The target was a DUF1566 domain-containing protein from Rhodanobacteraceae, possibly a single domain of it.

Target sequence: MTHFTKITAAGKPARVNAKAHAAVIDQRTGLMWTAKDVGTATFANAPTLIDDLNAKAFAGFTDWRLPTLQELFGIADHSRISPAIDTAAFPSCKGGWYWSSTVYASSPSDYAWLVSFYLGSAHCDLQGSVGRVRAVRSVSSPASGQ

Starting 69-residue minibinder: SKKYSPEIRKQVKEKAKDMDDEELYDFALDAAKAGAEILLEDIIEVAKKKGYSEDVIKALEDLRDEYFQ

This is the structural model for those sequences.
């Protein structure tokens, strides 16, 4: 199942067989994702990784953010495991636990949600734990008459 | 009871063989939190056959006991 369009480091659509890509667009959702992890951090420090990505205008964009739980869960591929993700779109992912921006409603100061790409499952952990970070942005629709 | 296809169980066992201690523990914890007792048992079986340290095997068995006891 391939609904990802590869994006070059210049922010342009890449060929299907591109050897390296900076990002992918999920055609199902209109979300663009970094192809590689942006780093590891505690929940509190994850925004610093996102700020660095935006400061350097990664792939020509400056509106990168931490994904919500729903968004992050949306790129899991439950037809496979370890990693439970499309590895052509996300070639360096081997699994691991990725922070979402969604805090745990029962203890929002202490816990936040992660998605594991070992099995594609969602779990809470203490915000002081270290997790992986992958950035997302919303793709704007092209103007009419383009 | 929760069931998993033979293909998923095979993938779990094959992936576990190539993991280092930290990766293996994270994989096992994911299975435990997901309620996947049989997958956690598959991971423990592989760890024993591959000769992971007794400390690692104990940590995995402690996870099984914590989540499924």
């Amino acid at each position: 199942m391939t609904h990802f369009t590869k994006i070059t480091a210049a922010g342009k659509p890449a060929r299907v067989n591109a050897k390296a890509h900076a990002a992918v667009i999920d055609q199902r959702t209109g979300l663009m994702w970094t192809a590689k992890d942006v780093g590891t951090a505690t929940f509190a420090n994850a925004p610093t990784l996102i700020d660095d990505l935006n400061a350097k205008a990664f792939a020509g964009f400056t509106d990168w953010r931490l994904p919500t739980l729903q968004e992050l869960f949306g790129i899991a591929d439950h037809s496979r495991i370890s990693p439970a993700i499309d590895t052509a779109a996300f070639p360096s992912c081997k699994g691991g636990w990725y922070w979402s921006s969604t805090v745990y409603a029962s203890s929002p100061s202490d816990y936040a949600w992660l998605v594991s790409f070992y099995l594609g499952s969602a779990h809470c952990d203490l915000q002081g734990s270290v997790g992986r970070v992958r950035a997302v942005r919303s793709v704007s629709s092209p103007a009419s008459g383009q | 009871s929760k069931k998993y296809s033979p293909e998923i169980r095979k993938q779990v066992k094959e992936k576990a063989k190539d993991m280092d201690d930290e990766e293996l523990y994270d994989f096992a914890l994911d299975a435990a939190k997901a309620g996947a007792e049989i997958l956690l048992e598959d991971i423990i079986e592989v760890a024993k056959k591959k000769g992971y340290s007794e400390d690692v095997i104990k940590a995995l068995e402690d996870l099984r006991d914590e989540y499924f006891q």

The target's site comprised strand residues Trp97, Ser116, Gly120, Ser121, His123 and Cys124, and loop residues Ile81, Ser82, Pro83, Lys94, Tyr118 and Leu119. All structures and binding effects described here were computed rather than measured. Each step edited the best binder so far, termed the reference, beginning with a design that could not be placed reliably on the target.

L29V + D30L, both in the binder's second helix, was computed against the starting design and came out negative for binding. The pair shortened one side chain and replaced a carboxylate with hydrocarbon. With the placement still uncertain, no contact could explain the decline.

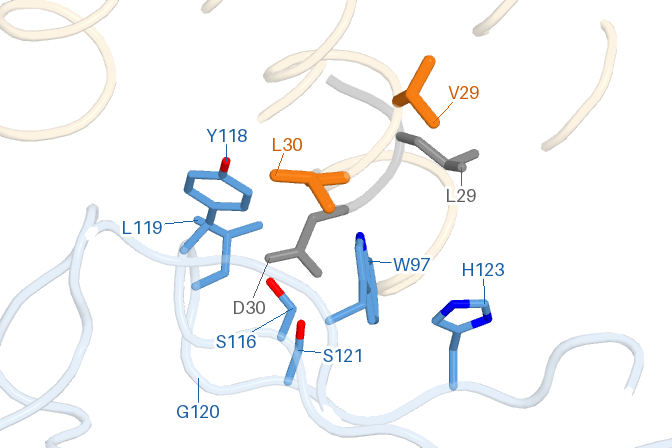
L29V + D30L near target Trp97, Ser116 and His123, with old side chains gray, new ones orange and target residues blue. Throughout, dashed lines are the polar contacts of just the one model drawn; a bond that most other predictions lack is treated as absent in the text.

L29W + K33Y neither helped nor hurt predicted binding. Aromatic rings offer broad surfaces for burial, but adding them to the second helix did not settle the binder, and the reference stood.

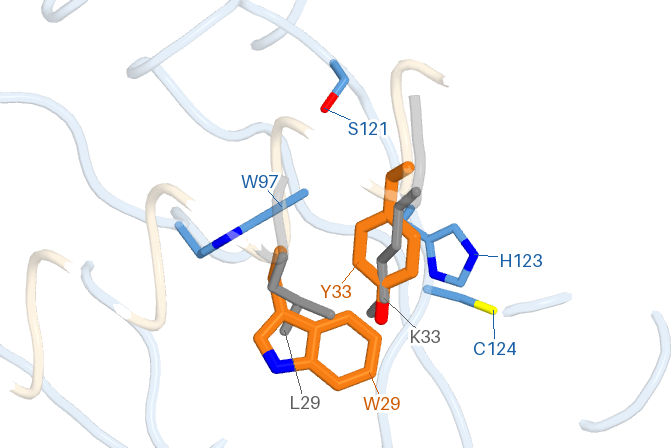
L29W + K33Y with target Trp97, Ser121, His123 and Cys124.

The binder was next changed by D26L + D30E, and predicted binding was impaired. One carboxylate was removed and another extended, but the complex remained too uncertain to interpret.

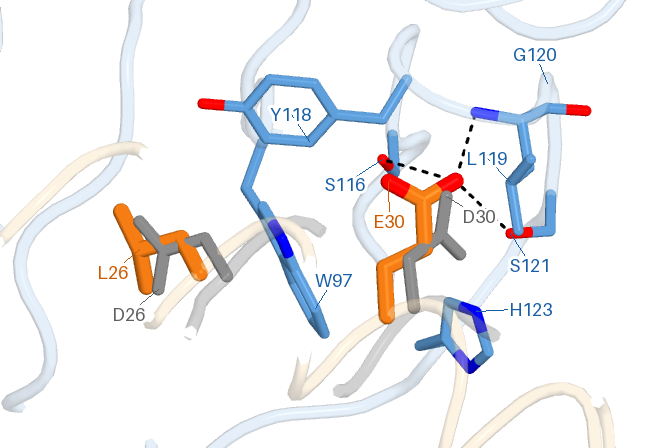
D26L + D30E with target Trp97, Ser116, Tyr118 and His123.

Computed against the same reference, I8E + A34S was strongly positive for binding and was carried forward. The binder now had a defined position. Ser34, in the second helix, hydrogen-bonded to the target's Ser121 and His123, which alanine's methyl group cannot do, while Glu8 in the first helix made no persistent contact. The new hydroxyl plausibly helped to locate the helix, although neither edit was tested alone.

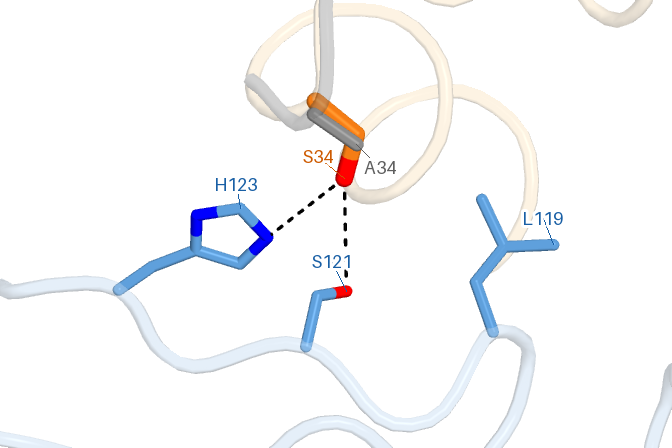
A34S with target Leu119, Ser121 and His123.

Evaluation of Q11M + I38E showed that it helped predicted binding, and both edits were kept. Gln11 in the first helix had rested against the target's Ile81, whereas Met11 only grazed it. Position 38, in the third helix, had no lasting contact in either form, so the contacts did not explain the gain.

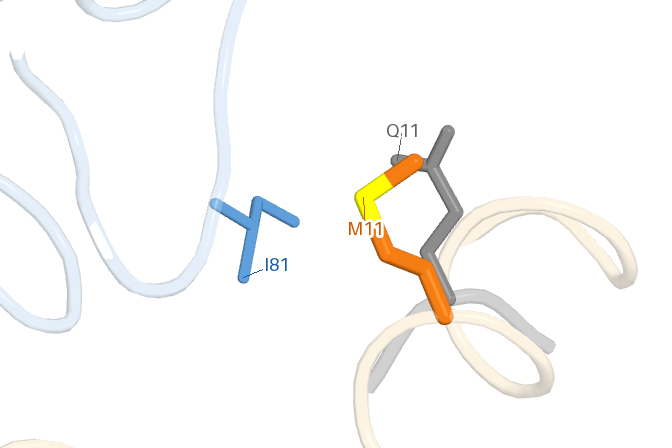
Q11M with target Ile81.

E23Q + L29F weakened modelled binding. In the second helix, Glu23 had formed a salt bridge with the target's Lys94, but neutral Gln23 merely brushed Tyr118 and Arg132. Phe29 kept leucine's contact with target Trp97 and also reached His123. Elsewhere the binder gained hydrogen bonds to the target's backbone, but its Asp30 lost the bond to His123, while Asp26 and Lys33 left Tyr118 and Trp97, respectively. These losses and the broken charge pair may have outweighed the gains.

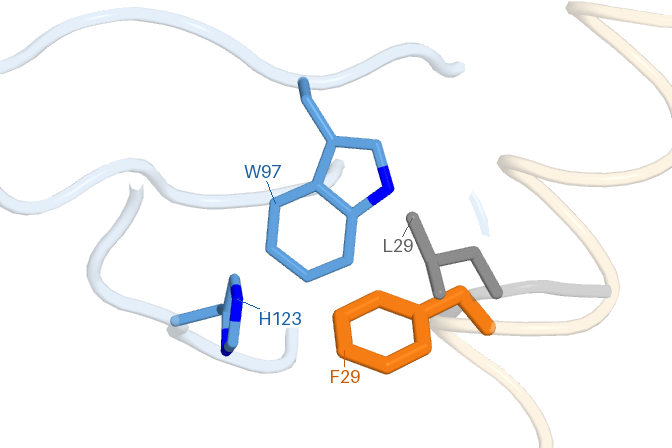
L29F with target Trp97 and His123.

M19Y was computed to be positive for binding and entered the reference. In the loop before the second helix, Met19 had touched only the target's Tyr118. Tyr19 kept that contact, lay against Lys94, and hydrogen-bonded to Ser82 and the Lys94 backbone. A ring tipped with a hydroxyl apparently suited this partly polar patch, even though binder Glu8 lost a contact with target Ile81.

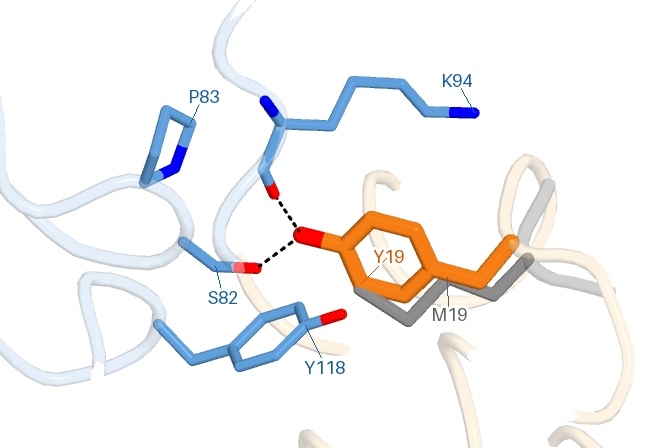
M19Y with target Ser82, Pro83, Lys94 and Tyr118.

Binding was evaluated for F27Y + L39D, which hurt it severely in the prediction. Tyr27 in the second helix met the same target residues as phenylalanine had: Ser82, Tyr118 and Leu119. In the third helix, Leu39 had nestled against target Leu119, which the shorter Asp39 scarcely reached. Replacing a nonpolar partner with a charge was a likely cost, though the added hydroxyl may also have contributed.

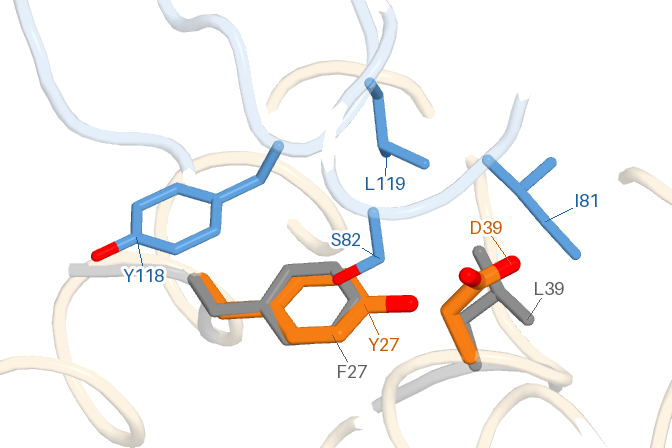
F27Y + L39D with target Ile81, Ser82, Tyr118 and Leu119.

S1M + Y19M was followed by a fall in predicted binding. The binder's first residue made no stable contact in either form. Restored Met19 retained only the target's Tyr118, giving up Ser82 and Lys94. Binder Glu8 regained target Ile81 and Lys15 bonded to the Ser82 backbone, but the result agreed with the earlier preference for tyrosine over methionine.

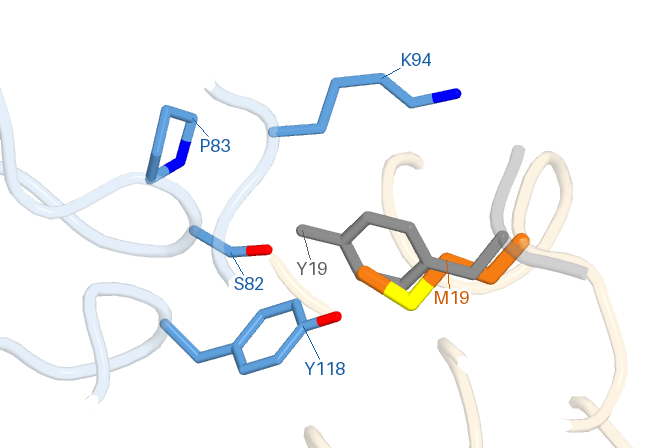
Y19M with target Ser82, Pro83, Lys94 and Tyr118.

Computed against the reference, V12A + A31Q was strongly negative for binding, and the binder lost its defined position. Val12 in the first helix had leaned on the target's Ile81, and Ala31 in the second had just reached Leu119. Trimming the valine may have left a gap, or glutamine may have crowded a tight space.

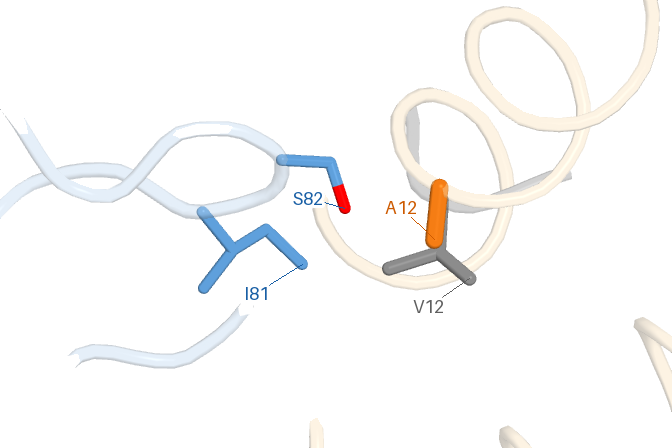
V12A with target Ile81 and Ser82.

V12L + L39R greatly hurt predicted binding. The new side chains still met the target's Ile81 and Leu119, respectively. However, binder Tyr4 left Ile81, and Tyr19 touched target Ser82 without its former hydrogen bond. Extra bulk at position 12 could have shifted the binder, and charged arginine was probably a poor neighbour for a leucine.

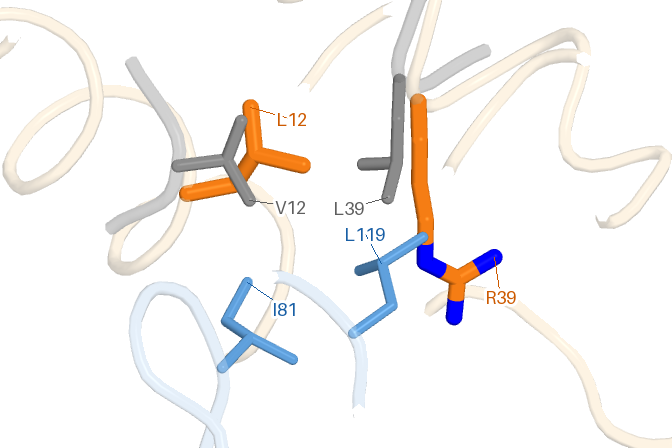
V12L + L39R with target Ile81 and Leu119.

The binder was changed by E8D + D26I, with a large predicted impairment and no reliable placement. Glu8 had lacked a consistent contact, whereas Asp26 had lain against the target's Trp97 and Tyr118 and hydrogen-bonded to Trp97 through its backbone. Isoleucine retains that backbone group, but its branched side chain may have disturbed the fit. Aspartate at position 8 could also have weakened the first helix.

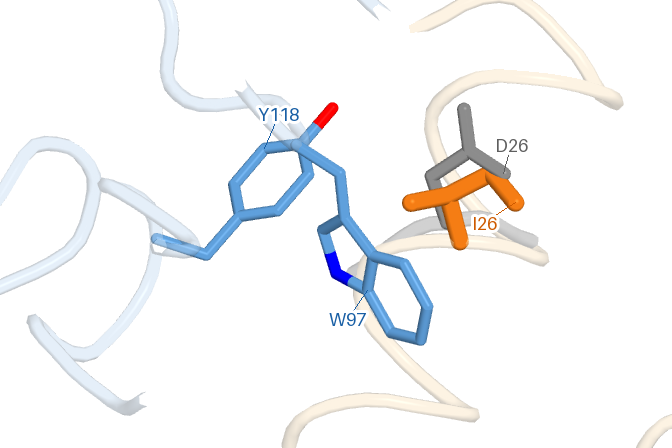
D26I with target Trp97 and Tyr118.

Y19H + F27V was computed to be positive for binding and became the reference. His19 gave up tyrosine's hydrogen bonds and only skimmed the target's Ser82 and Tyr118, while Val27 kept Tyr118 alone. Binder Glu23 and Asp30 also lost contacts with Tyr118. In exchange, binder Tyr4 reached target Leu119, Glu8 met Ile81, and Lys33 hydrogen-bonded to the Cys124 backbone. The smaller pair may have let the binder settle differently, and Tyr19's bonds were evidently dispensable in this combination.

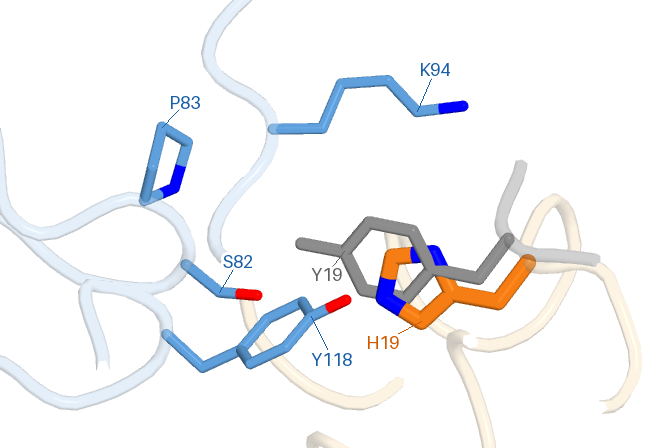
Y19H with target Ser82, Pro83, Lys94 and Tyr118.

Binding was evaluated for E23P + D26R, which hurt it substantially in the model. Pro23 forfeited the salt bridge to the target's Lys94 and hardly reached Tyr118. Arg26 stayed against Trp97, paired with Asp125 and bonded to the Val130 backbone, but lost Tyr118 and the backbone bond to Trp97. Further along the helix, Asp30, Lys33 and Ser34 lost links to target Trp97, Cys124 and His123, respectively. The new salt bridge apparently could not repay this wider disruption.

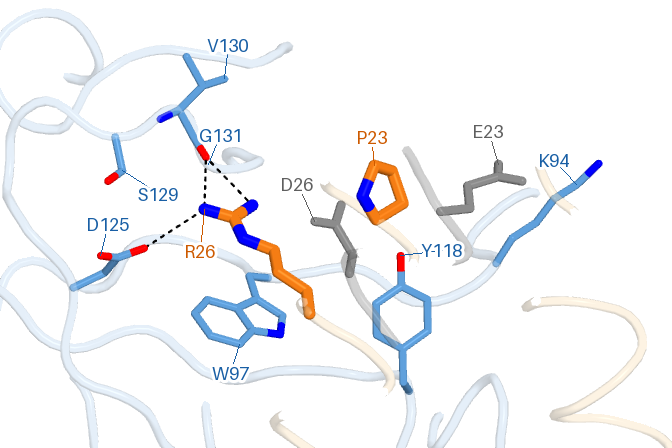
E23P + D26R with target Lys94, Trp97, Tyr118, Asp125 and Val130.

V12I alone impaired predicted binding. Ile12 preserved valine's contact with the target's Ile81 and added Ser82, so no lost contact explained the result. Taken with the paired alanine and leucine edits, it suggested a space closely matched to valine.

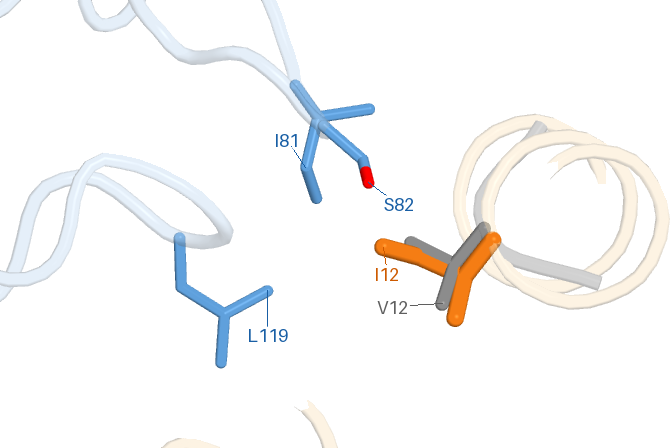
V12I with target Ile81, Ser82 and Leu119.

Computed against the reference, D30H + S34Y was strongly negative for binding and left the placement uncertain. Asp30 had fitted against the target's Trp97, Ser116 and Leu119, hydrogen-bonding to Ser116, Ser121, His123 and the Leu119 backbone. Ser34 had shared Ser121 and His123. Bulky rings probably could not reproduce this compact polar network.

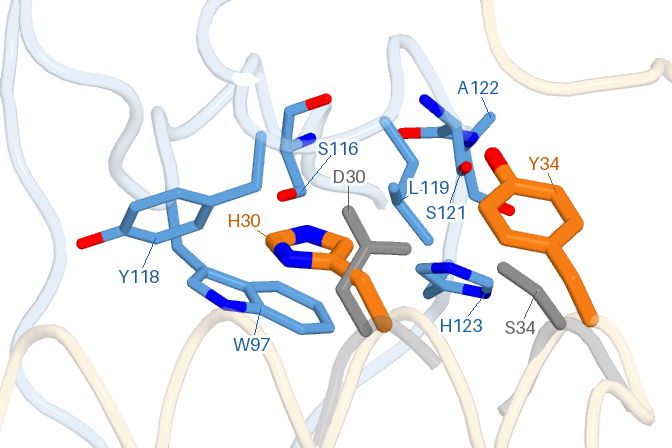
D30H + S34Y, laid onto the earlier design's pose, with target Trp97, Ser116, Ser121 and His123.

D30H + A31S likewise hurt predicted binding severely, with no dependable placement. This time Ser34 was intact, and Ala31, at the edge of target Leu119, gained only a hydroxyl. The shared loss of Asp30 was the likeliest cause, although it was never isolated.

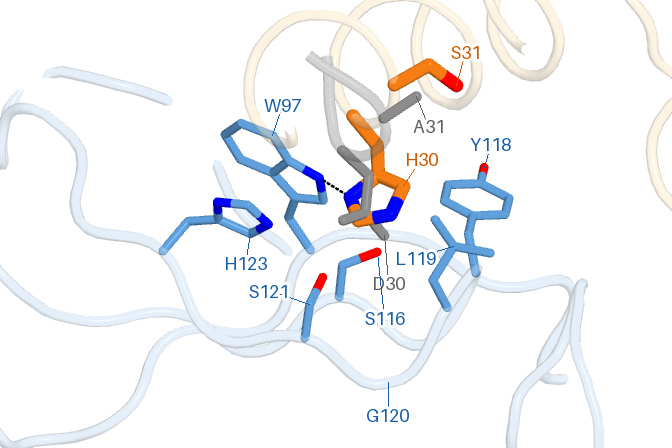
D30H + A31S with target Trp97, Ser116, Leu119, Ser121 and His123.

The best design overall carried I8E + Q11M + M19H + F27V + A34S + I38E. Its interface was modelled with confidence, and its predicted binding far exceeded that of the starting design.

Final sequence: SKKYSPEERKMVKEKAKDHDDEELYDVALDAAKSGAEELLEDIIEVAKKKGYSEDVIKALEDLRDEYFQ

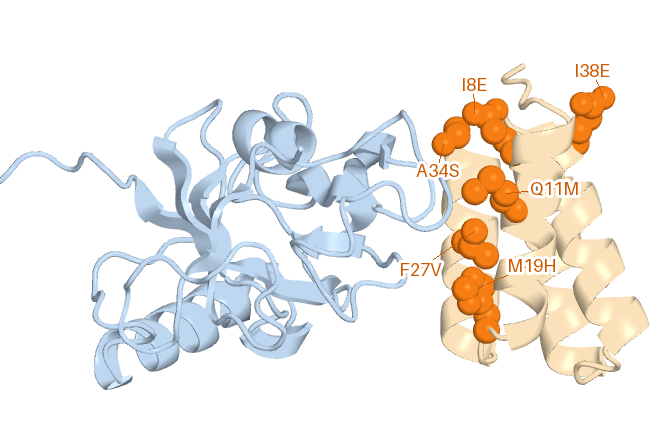
The whole final complex, with the target pale blue, the binder pale orange and side chains differing from the start as orange spheres.

The predictions favored a second helix with short polar side chains, Asp30 and Ser34, facing the target's Ser116, Ser121 and His123. Around them, binder Asp26, Leu29 and Lys33 covered target Trp97, Lys33 also bonded to the Cys124 backbone, and acidic Glu23 paired with Lys94. The target's nonpolar loop residues were best met by closely fitting hydrocarbon: Val12 against Ile81, supported by Tyr4, Glu8 and Met11, and Leu39 against Leu119. Binder Lys15 held the target's Ser82 backbone. Beside target Tyr118, histidine at position 19 with valine at 27 was preferred to the larger aromatic pair.

The predictions disfavored resizing Val12 and, with the caution that these edits came in pairs, replacing Asp26 or Asp30, removing the charge at 23, enlarging Ala31 or Ser34, and placing a charge at 39. They favored side chains that preserved the fit of the whole interface over those that simply added a local contact.